The target was heme oxygenase from an unclassified Sediminibacterium.

Target sequence: MDSLHKIYIMQSLLKDQTAEKHRIAERKPFNMRMFKGELNQQAYLHYLEQQLAIFTALEQHPLPHPSLNRIESISADIQELETAGALRKGELTATTTYKNYLSGLTPSEQLPHIYLHYLAIAYGGQIMKTKVPSKGLFYDFHNFEACILSIRQIQQDSWVNEVNKGYDAIINIFDALEATLLETTKIIEHA

Starting minibinder sequence: MTKEEKEFKKLLKRLIKLNKKNDDEVKKAAKELKRIIPKYFPDDPAYSSVDNYLDMILEELEKK

Predicted structure:
Amino acid sequence: MDSLHKIYIMQSLLKDQTAEKHRIAERKPFNMRMFKGELNQQAYLHYLEQQLAIFTALEQHPLPHPSLNRIESISADIQELETAGALRKGELTATTTYKNYLSGLTPSEQLPHIYLHYLAIAYGGQIMKTKVPSKGLFYDFHNFEACILSIRQIQQDSWVNEVNKGYDAIINIFDALEATLLETTKIIEHA
Amino acid sequence: MTKEEKEFKKLLKRLIKLNKKNDDEVKKAAKELKRIIPKYFPDDPAYSSVDNYLDMILEELEKK
Repeated sequence: MDSLHKIYIMQSLLKDQTAEKHRIAERKPFNMRMFKGELNQQAYLHYLEQQLAIFTALEQHPLPHPSLNRIESISADIQELETAGALRKGELTATTTYKNYLSGLTPSEQLPHIYLHYLAIAYGGQIMKTKVPSKGLFYDFHNFEACILSIRQIQQDSWVNEVNKGYDAIINIFDALEATLLETTKIIEHA
Repeated sequence: MTKEEKEFKKLLKRLIKLNKKNDDEVKKAAKELKRIIPKYFPDDPAYSSVDNYLDMILEELEKK
């Protein structure tokens, strides 16, 4: 009886059992640079290229609420940066691996990743929008409260392992973005 | 929208509008947001999703 109650309580706490990897992902050096307003437009464009790939895979099927759609907003931010002179660097291997994993999931199997990615940019994105070198349309939701409710209504504590897989993928993508940024910095310093 | 949701949004909007020269006001707004999230929105990922960024704000201000 006590074992079942503890298991049930832990399974009802999706946020708590994914919080550690969530915190690790948000403290990766690349995300810290972005949060401090230290990314230039070239590095931010490269980040948005990874986001476009991930969100395109997630948006192959109907979202819990249509206003969750990000592809058009991400594409508009990318066009803004290209007009300002930034150049696409392309999709990282870590991003391609995760995108291919997502594309192989059924719509139901994608829901843990929708919880992960769309709630990560909800209220936290309002802070990040003020830090990025872009208009930040990516962070703007129409019908914001309805969007959040549509995900909260369906979230399940059984998603813990899949959400943590998603955070591991985000961590890998941030690591690859940071590595690319550091390599670019070394080239400039020795040019 | 509930009274608690309005207070959260008001504090978040205030935090967003502040600049470096208002470090004490930024600390105050961030600390109040960190207090109300677990009190009014326990287990609500939409509101707790900002928690890590609030910690990062407070840590950066302590380095000054």

Every structure and every change in binding described here came from prediction, not measurement.

## Candidate 1: M56I

We began with M56I, which brought essentially no predicted change from the working design, at this point the starting sequence. Met56, in the binder's third helix, lay against the target's Arg27, Met32 and Phe35, and isoleucine reached the same residues. Nearby, the binder's Asn52 lost its hydrogen bond and packing with target Arg23 and settled against Glu26. The patch apparently accepted a shorter, branched hydrophobic side chain, but with nothing gained, methionine stayed.

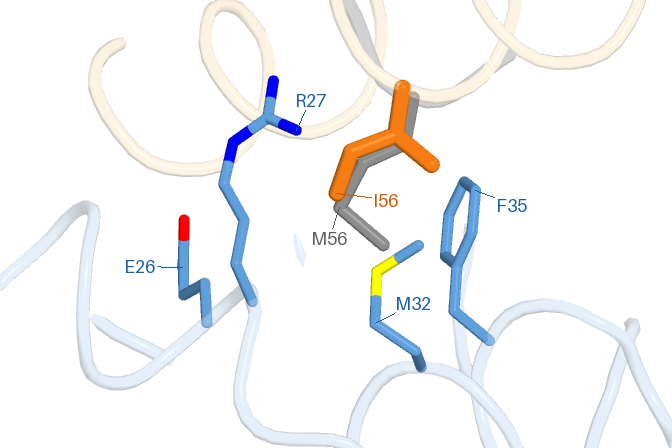
M56I beside target Glu26, Arg27, Met32 and Phe35, with the old side chain gray, the new one orange and the target's residues blue. The close-ups each come from a single predicted structure, whose polar contacts are dashed; the description keeps to bonds found in a majority of the models.

## Candidate 2: A46Y and Y53L

We looked next at A46Y with Y53L, and the predicted call was sharply reduced binding. Ala46, in a binder loop, had nestled against the target's Tyr123 and Ile148. Tyr53, in the third helix, had packed against target Glu26, Phe35, Gly124 and Met128 and hydrogen-bonded to Asn31.

The candidate could not be placed reliably on the target. Tyrosine may have crowded the space at 46, while leucine gave up a broad ring and a hydrogen-bonding hydroxyl at 53. Either could have been responsible, and neither was kept.

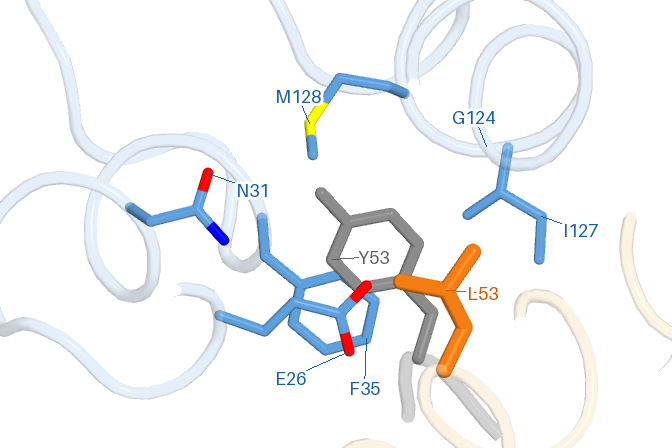
Y53L with target Glu26, Asn31, Phe35, Gly124 and Met128.

## Candidate 3: D44W and N52Y

For this binder, D44W with N52Y was predicted to hinder binding severely. The binder's loop residue Asp44 had formed a salt bridge with target Arg152, and Asn52 had hydrogen-bonded to target Arg23 and Glu26. Both small polar residues became large aromatics, and no dependable binding arrangement emerged. Lost charge pairing and added bulk were plausible causes, though the two substitutions could not be separated. Both were dropped.

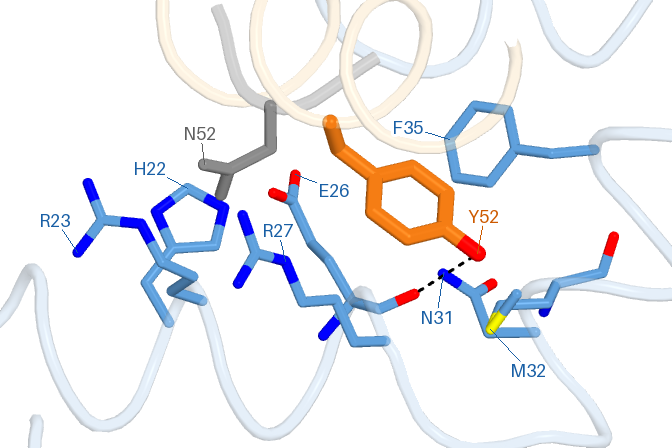
N52Y among target residues including Arg23, Glu26 and Arg27.

## Candidate 4: I16F and S48Y

Once I16F and S48Y were introduced, the modelled interaction weakened greatly. Ile16, in the binder's first helix, had rested on target Gln126, while Ser48, at the start of the third helix, had only grazed target Lys15. The prediction left the binder's position uncertain, so there were no new contacts to interpret. One or both sites may have lacked room for a ring, and the working design stood.

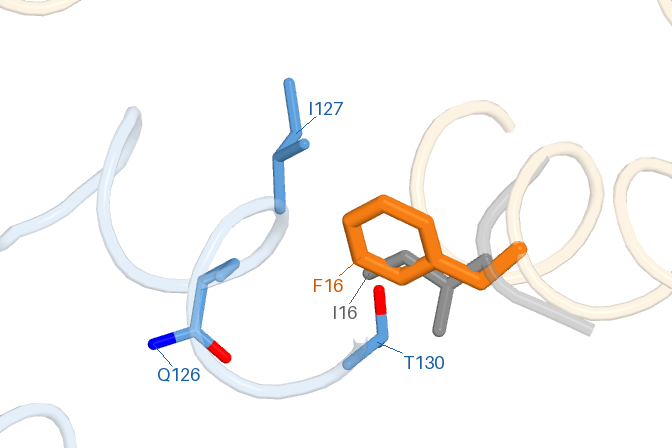
I16F near target Gln126, Ile127 and Thr130.

## Candidate 5: M56L

M56L was a predicted regression from the working design. Leucine touched the same target residues as methionine, Arg27, Met32 and Phe35, and the binder's Asn52 lost its hold on target Arg23. That loss had also occurred with isoleucine, without a penalty, so the contacts did not explain the difference. Side-chain shape may have mattered, since leucine and isoleucine branch at different carbons. Met56 remained.

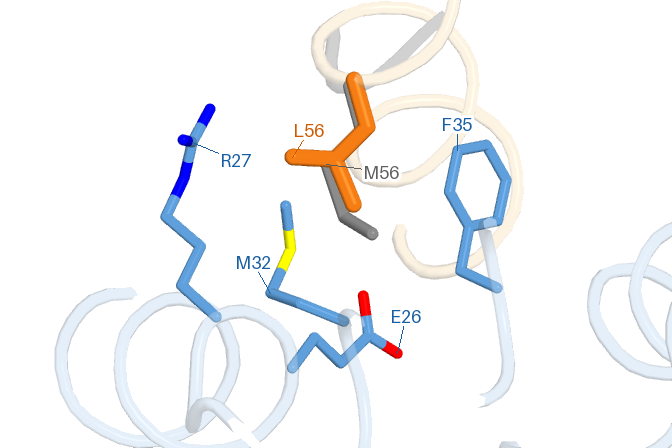
M56L against target Glu26, Arg27, Met32 and Phe35.

## Candidate 6: Y47H and E60K

For Y47H with E60K, the predicted call was a large drop in binding. Tyr47, in the binder's loop, had packed against target Tyr123, and Glu60, in the third helix, had formed a salt bridge with target Lys36. No trustworthy placement was found for the candidate. Histidine offered a smaller, more polar ring, and lysine would have set one positive charge beside another. Either might have hurt, and both were discarded.

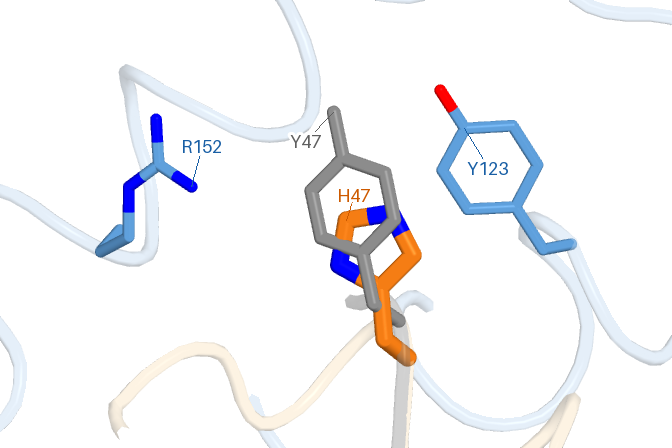
Y47H near target Tyr123 and Arg152, with the variant laid onto the earlier design's pose.

## Candidate 7: K9E and Y47W

K9E together with Y47W was expected to hinder binding. Lys9, in the binder's first helix, had packed on target Tyr123 and formed a salt bridge with Glu145. Glutamate kept the packing and added a hydrogen bond to Tyr123, but the bridge was gone. Tryptophan at binder position 47 leaned on Tyr123, as tyrosine had. Reversing the charge near Glu145 seemed the likelier cost, although the larger ring could not be excused. Neither was carried forward.

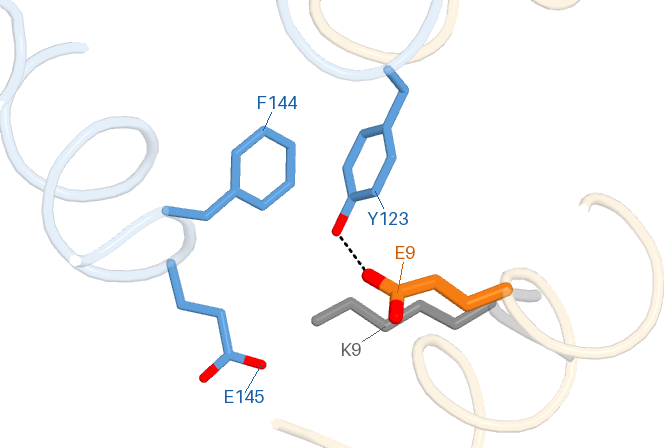
K9E with target Tyr123, Phe144 and Glu145.

## Candidate 8: F8Y

With F8Y in place, the predicted interaction weakened. The ring at position 8, in the binder's first helix, packed on target Tyr123 before and after, so the visible changes lay elsewhere. The binder's Pro45 gained contact with target Lys15, and Tyr47 gained a hydrogen bond to Tyr123. Meanwhile, binder Asn52 and Asp55 lost their hydrogen bond and salt bridge to target Arg23. The added hydroxyl may have nudged the binder into a poorer fit, and Phe8 stayed.

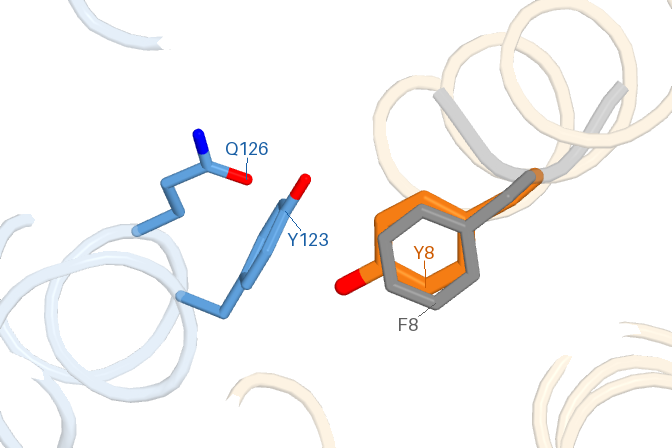
F8Y beside target Tyr123 and Gln126.

## Candidate 9: D43G and I57T

D43G with I57T gave a predicted improvement on the working design. The binder's loop residue Asp43 had sat near target Asp16, like charge against like. Glycine removed that charge and only brushed the target around Lys15, Ala19 and His22. In the third helix, Ile57 had packed on target Phe35, whereas threonine made no lasting contact.

The binder also shifted on the target. Its Ile16 reached target Ile127, its Asp44 reached Lys15, and its Lys20 came near the similarly charged Lys131. Binder Ala46 left target Ile148, and Asn52 left Arg23. Relieved repulsion and a more flexible loop could account for the gain, but neither substitution was tested alone. Both entered the working design.

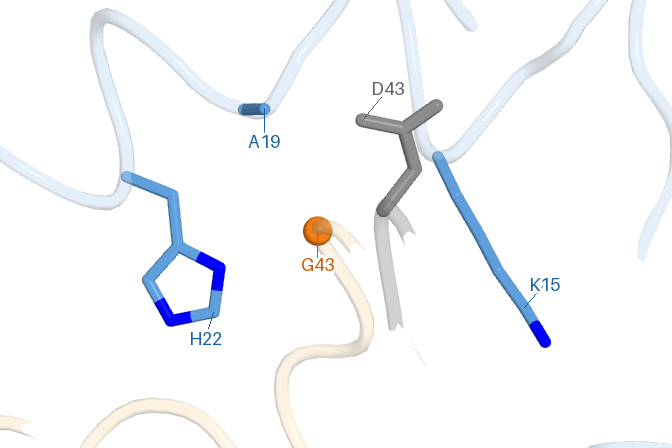
D43G near target Lys15, Ala19 and His22, with the old binder laid onto the new pose.

## Candidate 10: L12F

We then looked at L12F, and the predicted call was enhanced binding. Leu12, in the binder's first helix, had packed on target Tyr123 and Ile127. Phenylalanine kept both and extended to Gln126, which the binder's Ile16 no longer touched. In the third helix, Ser48 and the backbone of Ser49 gained hydrogen bonds to target Glu26.

This substitution came alone, so the credit was its own. The broader ring probably covered this largely hydrophobic stretch of target helix more fully. Phe12 joined the working design.

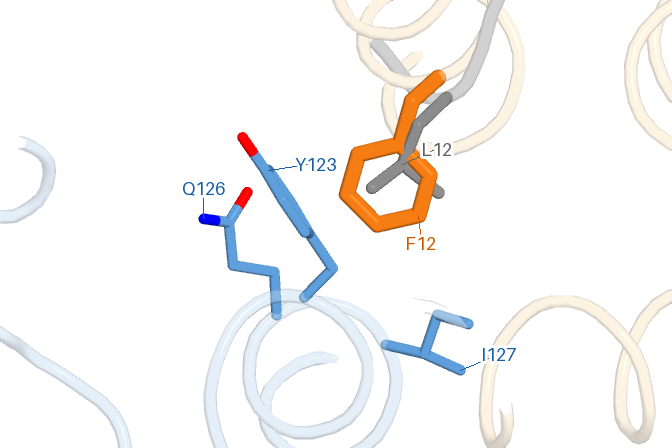
L12F against target Tyr123, Gln126 and Ile127.

## Candidate 11: L11V and K20E

For this binder, L11V with K20E was predicted to help binding. Position 11, in the first helix, made no persistent target contact as leucine or valine. In the following loop, Lys20 had faced target Lys131, and glutamate turned that repulsion into a salt bridge. The binder's Ala46 also gained packing on target Leu119, while Tyr53 lost a hydrogen bond to Lys131.

The new charge pair was the natural explanation, although an indirect contribution from valine remained possible. Both substitutions were carried forward.

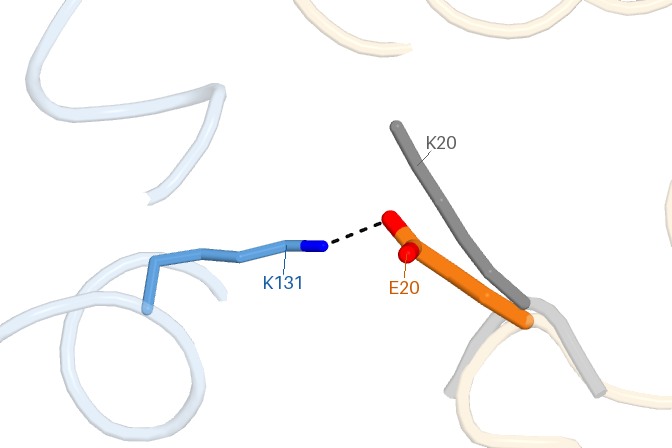
K20E next to target Lys131.

## Candidate 12: K9V and A46F

Once K9V and A46F were introduced, the computed interaction weakened markedly. Valine at binder position 9 lost lysine's salt bridge to target Glu145 and scarcely reached Tyr123. In the loop, Ala46 had touched target Leu119, and phenylalanine added Ile148, Ile151 and Arg152.

The binder moved, however. Despite new contacts with target Thr130, Lys15 and His22, its Asp44 lost a salt bridge to Lys15 and its Pro45 came off Leu119. The ring may have wedged the loop out of place, or losing Lys9 may have been the main cost. Both substitutions were set aside.

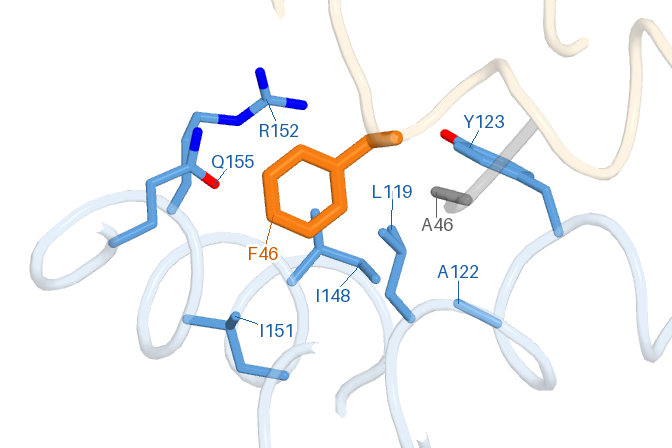
A46F among target residues including Leu119, Ile148, Ile151 and Arg152.

## Candidate 13: K39E and A46V

K39E with A46V produced about no predicted change from the working design. Position 39, in the binder's second helix, had no stable target contact with either charge. Valine at 46 kept alanine's contact with target Leu119 and added Tyr123, Ile148 and Arg152. Binder Asn52 gained packing on target Arg27, but Ser48 lost its hydrogen bond to Glu26 and Ser49 its contact with Phe35. Gains and losses may have cancelled, and neither substitution was adopted.

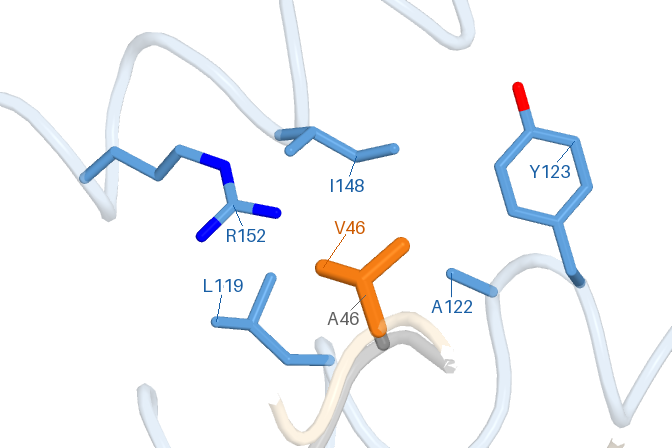
A46V with target Leu119, Ala122, Tyr123, Ile148 and Arg152.

## Candidate 14: E5Q

For E5Q, the predicted call was reduced binding. Neither glutamate nor glutamine at this position in the binder's first helix held on to the target. Binder Ser48 lost its hydrogen bond to target Glu26, but so had the previous candidate, with no net penalty. The contacts therefore left this result unexplained. Glu5 was retained.

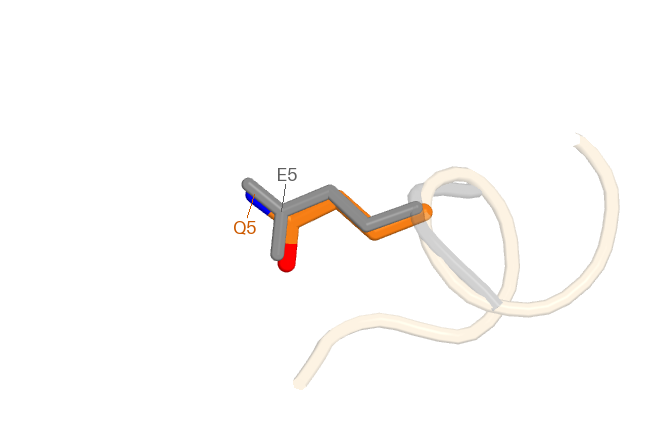
E5Q, with no target residue close enough to be drawn.

## Candidate 15: E25S and A46V

E25S with A46V was predicted to hinder binding. Position 25, in the binder's second helix, made no sustained target contact before or after. Valine at 46 again extended beyond target Leu119 to Tyr123, Ile148 and Arg152. This time the binder lost the salt bridges from Glu20 to target Lys131 and from Asp44 to target Lys15, along with Ser48's hydrogen bond to Glu26.

Because A46V had been tolerated alongside K39E, suspicion fell on E25S or the combination. Serine favors helices less than glutamate does and might have acted indirectly. Neither substitution was kept.

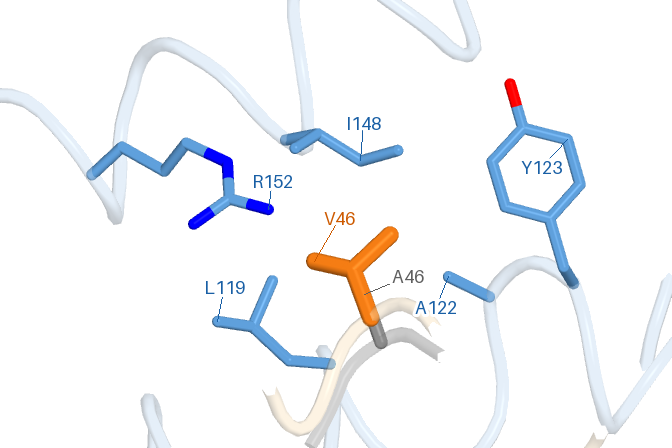
A46V surrounded by target Leu119, Ala122, Tyr123, Ile148 and Arg152.

## What the predictions favored

The best design overall was candidate 11, carrying L11V, L12F, K20E, D43G and I57T. Its interface was modelled with confidence, and its predicted binding was far better than that of the start.

Final sequence: MTKEEKEFKKVFKRLIKLNEKNDDEVKKAAKELKRIIPKYFPGDPAYSSVDNYLDMTLEELEKK

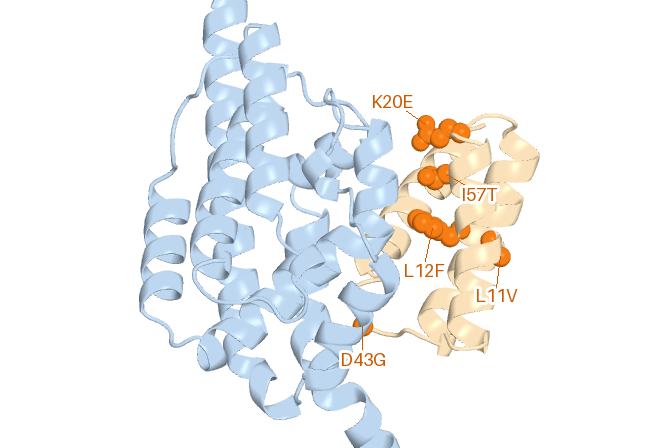
The whole final complex, with the target pale blue, the binder pale orange and the side chains that differ from the start as orange spheres.

The predictions favored hydrophobic and aromatic side chains over the target's Tyr123 and Ile127, supplied by binder Phe8, Phe12, Ile16, Tyr47 and Val50. Phenylalanine at 12 was the one gain traced to a single substitution. Binder Tyr53 and Met56 covered the patch around target Phe35, and Pro45 and a small residue at 46 sat against target Leu119.

Around that core, they favored complementary charges: binder Lys9 with target Glu145, Glu20 with Lys131, Asp44 with Lys15 and Arg152, and Asp55 with Arg27. Small polar residues at binder positions 48, 49 and 52 hydrogen-bonded with target Glu26. Uncharged glycine at 43, tested only with Thr57, avoided a repulsion from target Asp16.

They argued against tyrosine at binder position 8, leucine at 56 and glutamine at 5. Replacing Lys9 or Tyr47, or adding aromatic bulk at 16, 44, 46, 48 or 52, also fared poorly, though always alongside another substitution. Touching more of this target was not enough: the predictions favored extra bulk only where it fitted without costing the surrounding charge pairs and hydrogen bonds.